# Shaping a minibinder for ribose-5-phosphate isomerase A

Our target is ribose-5-phosphate isomerase A.

Here is its sequence: MTQDEMKKAAGWAALKYVEKGSIVGVGTGSTVNHFIDALGTMSEEIKGAVSSSVASTEKLEALGIKIFDCNEVASLDIYVDGADEINADREMIKGGGAALTREKIVAAIADKFICIVDGTKAVDVLGTFPLPVEVIPMARSYVARQLVKLGGDPCYREGVITDNGNVILDVYGMKITNPKQLEDQINAIPGVVTVGLFAHRGADVVITGTPEGAKIEE

And here is the minibinder we start from: DYEELAERHGRMSEEERERFIEETIEREGVEAARIILVIAFLLSGEAGDDKKMLATQRLKLKYIAPQYQ

Every structure and every shift in binding I describe is a computer prediction, not a measurement.

## The binder's tail and helices 3 and 4

We begin at the binder's tail, where predicted binding with Q69->H holds about level. Binder Q69 sits in a loop and only grazes target Y172, and histidine finds no lasting contact, so there seems to be little to lose here. The starting sequence remains the current lead.

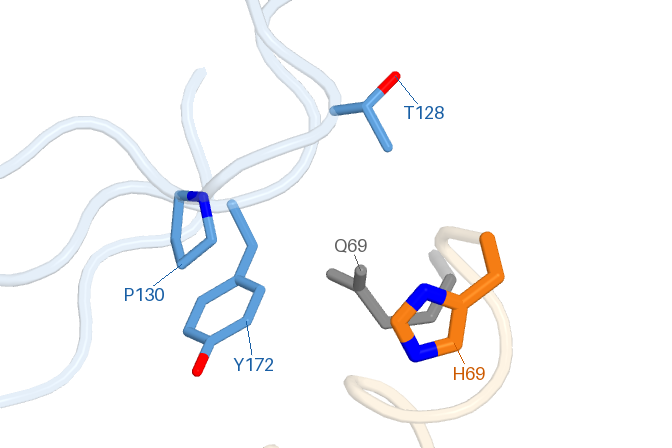
Q69->H near target T128, P130 and Y172, with the old side chain in gray, the new one in orange and target residues in blue. Only one of the repeated predictions is pictured each time, with dashes for its possible hydrogen bonds; only those that persist from model to model count as bonds in the text.

Moving into helix 4, the Q57->F variant shows far poorer predicted binding. Binder Q57 rests against target C155 and Y156 and hydrogen-bonds to the target's Y156 backbone and to E158. With phenylalanine, the binder cannot be placed reliably. The ring is bulkier and cannot supply those hydrogen bonds, and either could be the trouble. We keep glutamine.

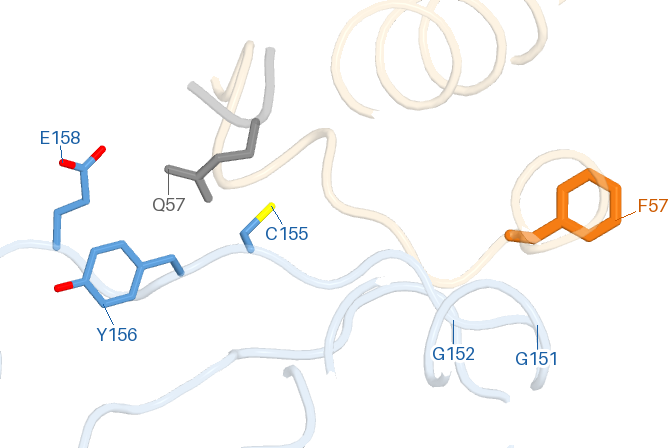
Q57->F laid onto the current lead's pose, near target C155, Y156 and E158.

Over on helix 3, L42->Y appears to improve modelled binding greatly. Leucine lies against target R145 and V148, and tyrosine keeps that footing while reaching target K149. Binder V38 also settles against target V148 and D153, although binder M53 leaves target R145. A plausible reading is that the broad ring suits the long hydrocarbon stems of arginine and lysine. This design becomes the current lead.

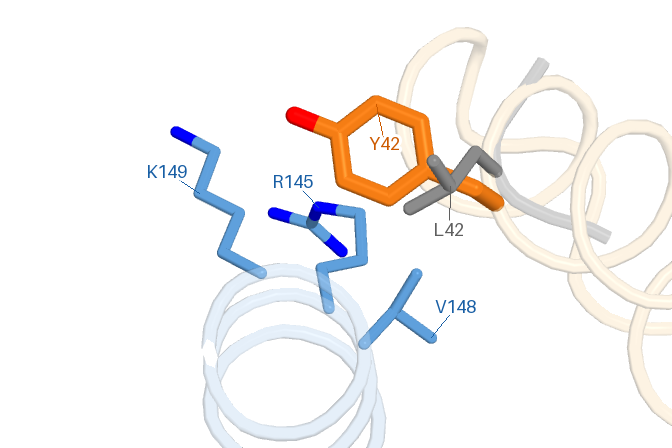
L42->Y beside target R145, V148 and K149.

In the presence of A55->S, on helix 4, predicted binding appears sharply diminished. Neither alanine nor serine makes lasting contact with the target, so the contacts do not explain this. Serine is less favorable in a helix and might unsettle the binder's fold, but that is a guess. Alanine stays.

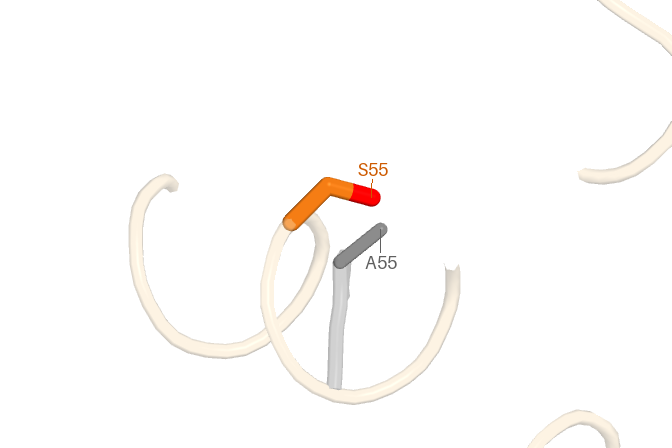
A55->S, with no target residue close enough to be drawn.

Now compare Q57->V with the current lead: it is predicted to be much weaker. Valine holds none of glutamine's contacts with target C155, Y156 and E158, and the binder adopts a different pose. A large and a small nonpolar residue have now both fared badly here, which suggests that glutamine's reach and polar tip matter. We set valine aside.

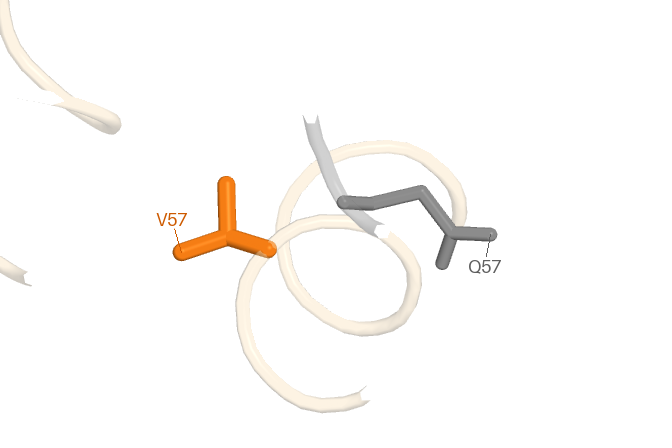
Q57->V, with the old binder laid onto the new pose and no target residue close enough to be drawn.

## Helix 3 against the target's helix

Predicted binding with F41->K worsens severely. Binder F41 covers a nonpolar patch made of target A144, V148 and P154, and the lysine variant yields no trustworthy arrangement of the complex. Presumably a flexible, charged side chain is a poor substitute for a ring on a patch that offers its charge no partner. Phenylalanine stays.

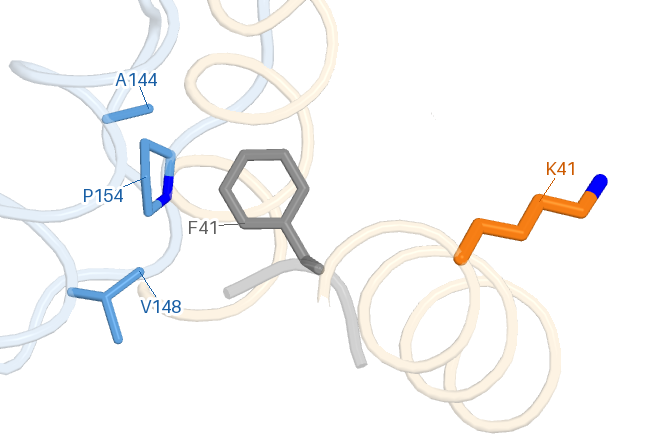
F41->K laid onto the current lead's pose, near target A144, V148 and P154.

One turn along, the G45->I variant shows much poorer computed binding. Glycine just brushes target S141 and R145, whereas isoleucine presses against them. Binder L54 gains contact with target E158, but binder V38 and F41 both leave target V148, and binder M53 leaves target S141. I read this as a wedge, with extra bulk in one spot lifting its neighbors away. We keep glycine.

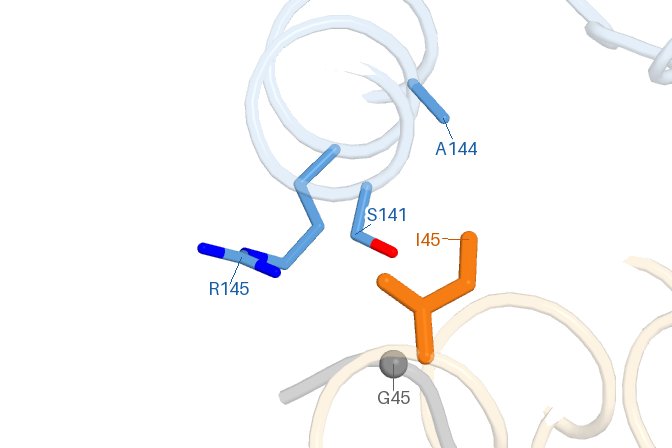
G45->I facing target S141, A144 and R145.

## Across the target's strands and helix

Back on helix 4, K60->Y appears to improve predicted binding. Lysine lies along target D153 and C155, with a salt bridge to D153 and a hydrogen bond to the target's P154 backbone. Tyrosine hydrogen-bonds to D153 and spreads across target D153, C155 and Y172.

Notice what happens around it. Binder R34 now forms a salt bridge with target D153, and binder L54 meets target R140. Meanwhile, binder Q57 loses its hydrogen bond to target E158, and binder Y68 loses its own to D153. The gain may come from the ring covering more of the strands while R34 answers the acid's charge. The current lead now carries Y42 and Y60.

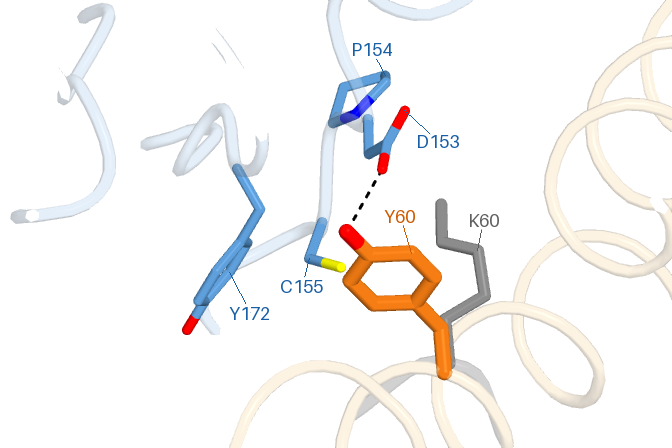
K60->Y among target D153, P154, C155 and Y172.

With F41->V on helix 3 and L54->A on helix 4 both present, modelled binding appears diminished. Valine gives up the ring's hold on target A144, V148 and P154. Alanine merely skims target E158, where leucine leans on target R140 and Y156. Binder Q57 also stops nestling against target Y156. New hydrogen bonds link the binder's G45 backbone to target R145, and binder Q57 to the target's P154 backbone, but apparently do not repay the lost packing. We cannot divide the blame between these changes, and neither goes forward.

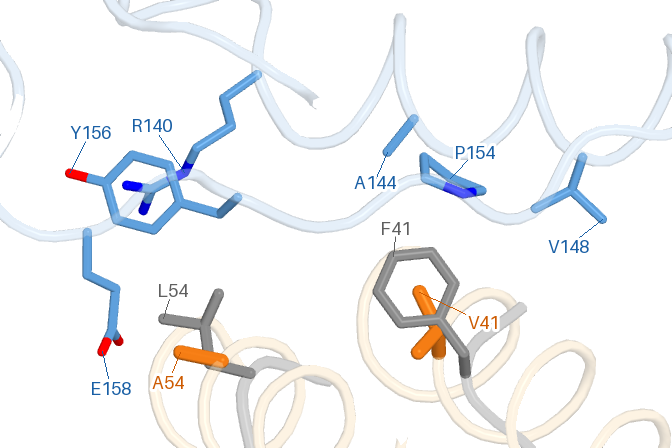
F41->V and L54->A, with target R140, A144, V148, P154, Y156 and E158.

How does D50->T, on helix 4, compare with the current lead? It is far weaker in the prediction. Binder D50 forms a salt bridge with target R140, which neutral threonine hardly reaches. Binder L54 also loses target R140, and binder F41 loses target V148, so the charge pair may help seat the wider interface. Aspartate stays.

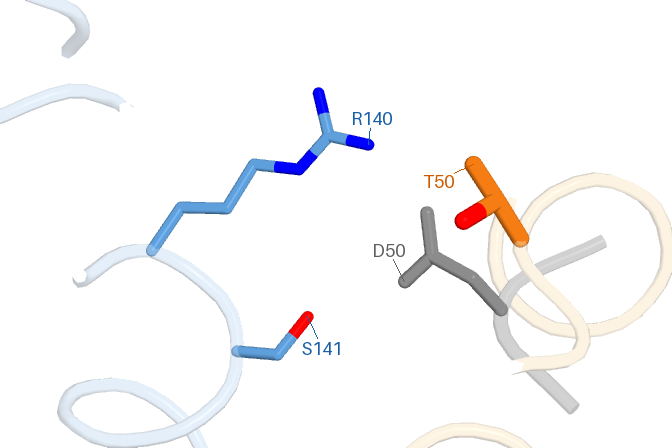
D50->T next to target R140 and S141.

Predicted binding with Y42->D and Q57->I together worsens drastically. In the current lead, binder Y42 covers target R145, V148 and K149, while binder Q57 touches target C155 and Y156 and hydrogen-bonds to the latter's backbone. The variant has no dependable pose to inspect. Isoleucine continues the pattern of nonpolar replacements at 57, but losing the ring at 42 could matter too. We drop both changes.

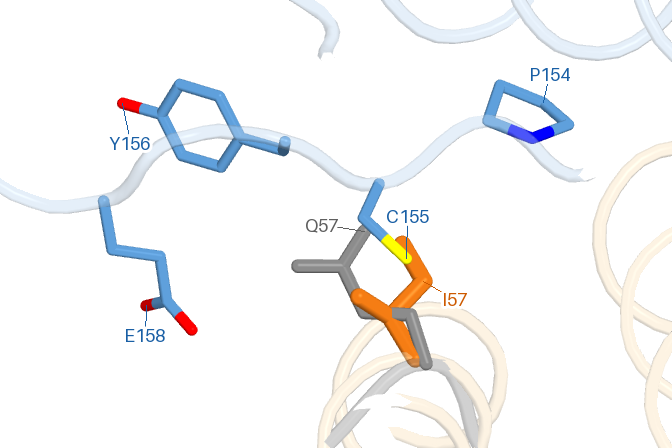
Q57->I laid onto the current lead's pose, near target P154, C155, Y156 and E158.

## Along helix 3

The variant combining A32->S and Y42->L shows better predicted binding. Binder position 32 has no persistent target contact before or after. The restored leucine keeps target R145 and V148, trading K149 for A144. Binder R34 now also leans on target D153, and the binder's G45 backbone hydrogen-bonds to target S141. Binder F41 exchanges target A144 and V148 for C155, and binder M53 leaves target S141.

Remember that tyrosine beats leucine handily in our earlier comparison. Here the binder also carries Y60 and S32, and helix 3 seems to sit a little differently, so we cannot credit either change alone. Both pass into the current lead.

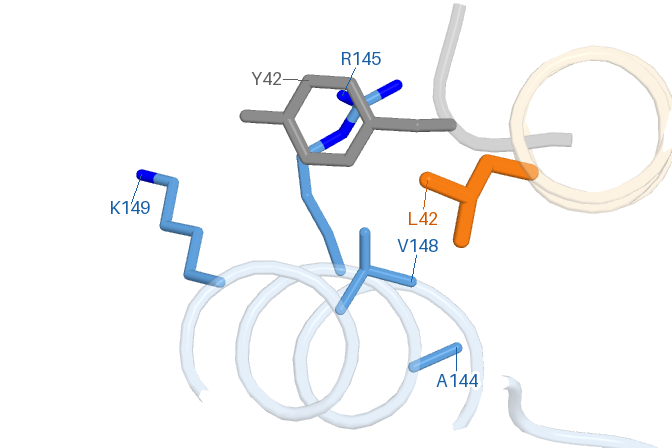
Y42->L beside target A144, R145, V148 and K149.

Next door, L43->E appears to have essentially no effect on computed binding. Leucine makes only glancing contact with target R145, and glutamate makes none that lasts. An opposite charge nearby does not guarantee a salt bridge. The current lead keeps leucine.

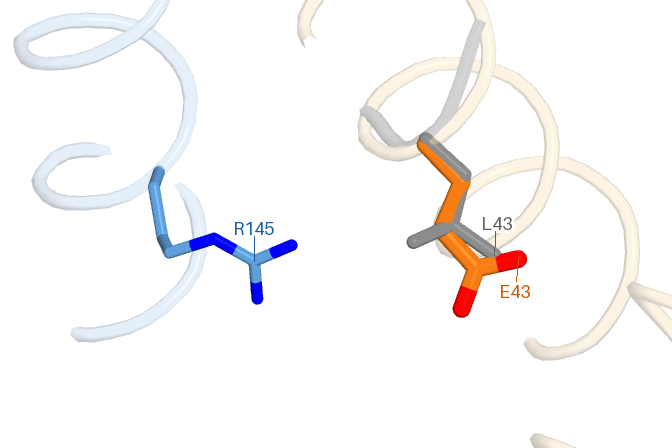
L43->E near target R145.

## Helix 4 over the target's strands

In the presence of L61->F, predicted binding appears largely unaffected. Leucine touches target Y172, and phenylalanine adds target C155, while binder F41 picks up target Y156. The extra contact brings no clear benefit, perhaps because leucine already covers enough. We stay with L61.

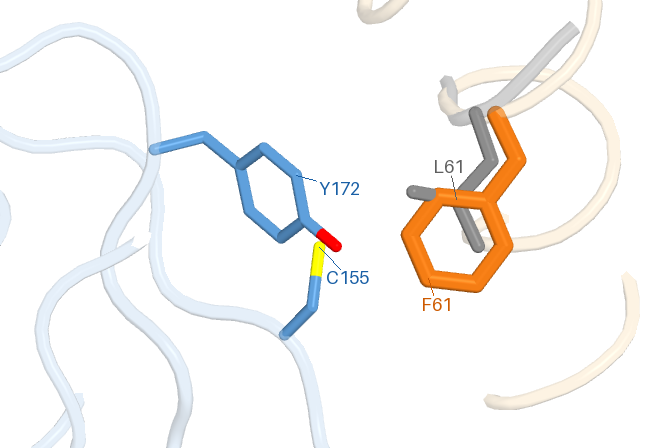
L61->F against target C155 and Y172.

Set Y60->K against the current lead, and predicted binding is much weaker. Lysine recovers its salt bridge to target D153 and its hydrogen bond to the target's P154 backbone, but lacks tyrosine's contact with target C155 and Y172. Binder R34 lets go of D153 entirely, and binder F41 leaves C155. Binder L61 and Y68 gain contact with target C155 and D153 respectively, evidently without compensating. This supports the idea that Y60 and R34 work together, and we keep tyrosine.

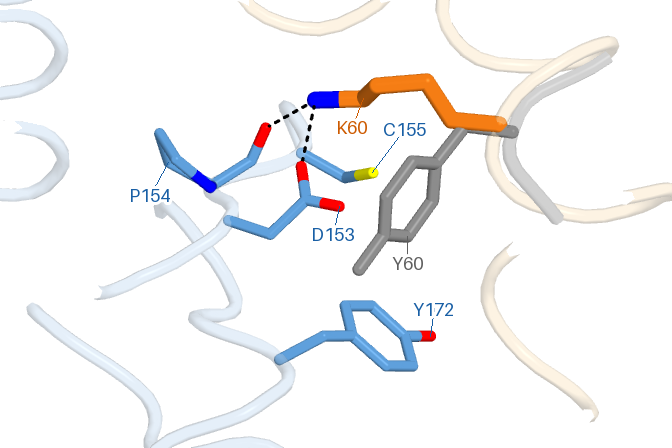
Y60->K among target D153, P154, C155 and Y172.

## The whole interface

Our best design overall is the lead produced by A32->S with Y42->L. Because position 42 returns to leucine, it differs from the start only by A32->S and K60->Y. Its predicted binding is far better than the start's, and its interface is modelled with confidence.

Here is its sequence: DYEELAERHGRMSEEERERFIEETIEREGVESARIILVIAFLLSGEAGDDKKMLATQRLYLKYIAPQYQ

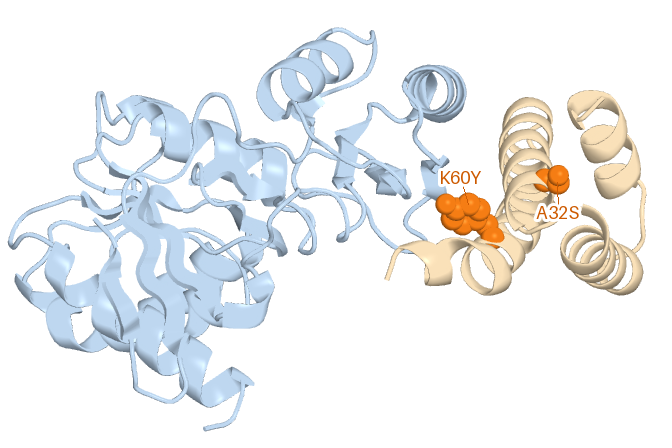
The final complex, with the target in pale blue, the binder in pale orange and the side chains that differ from the start as orange spheres.

So what does this target want? On binder helix 4, the predictions favor an acid at 50 for target R140, glutamine at 57 for the target's Y156 backbone, and tyrosine at 60 spanning target D153, C155 and Y172, with binder R34 pairing with D153 from helix 3. Either leucine or phenylalanine serves at binder 61.

On helix 3, they favor a large nonpolar residue at 41 near target P154, leucine or tyrosine at 42, depending on context, against target R145 and V148, and glycine at 45, where room seems tight. Binder positions 43 and 69 tolerate the changes tried.

The predictions argue against nonpolar residues at binder 57, lysine at 41 or 60, bulk at 45 and removing the charge at 50. They also favor alanine over serine at 55, even though that position has no lasting contact with the target.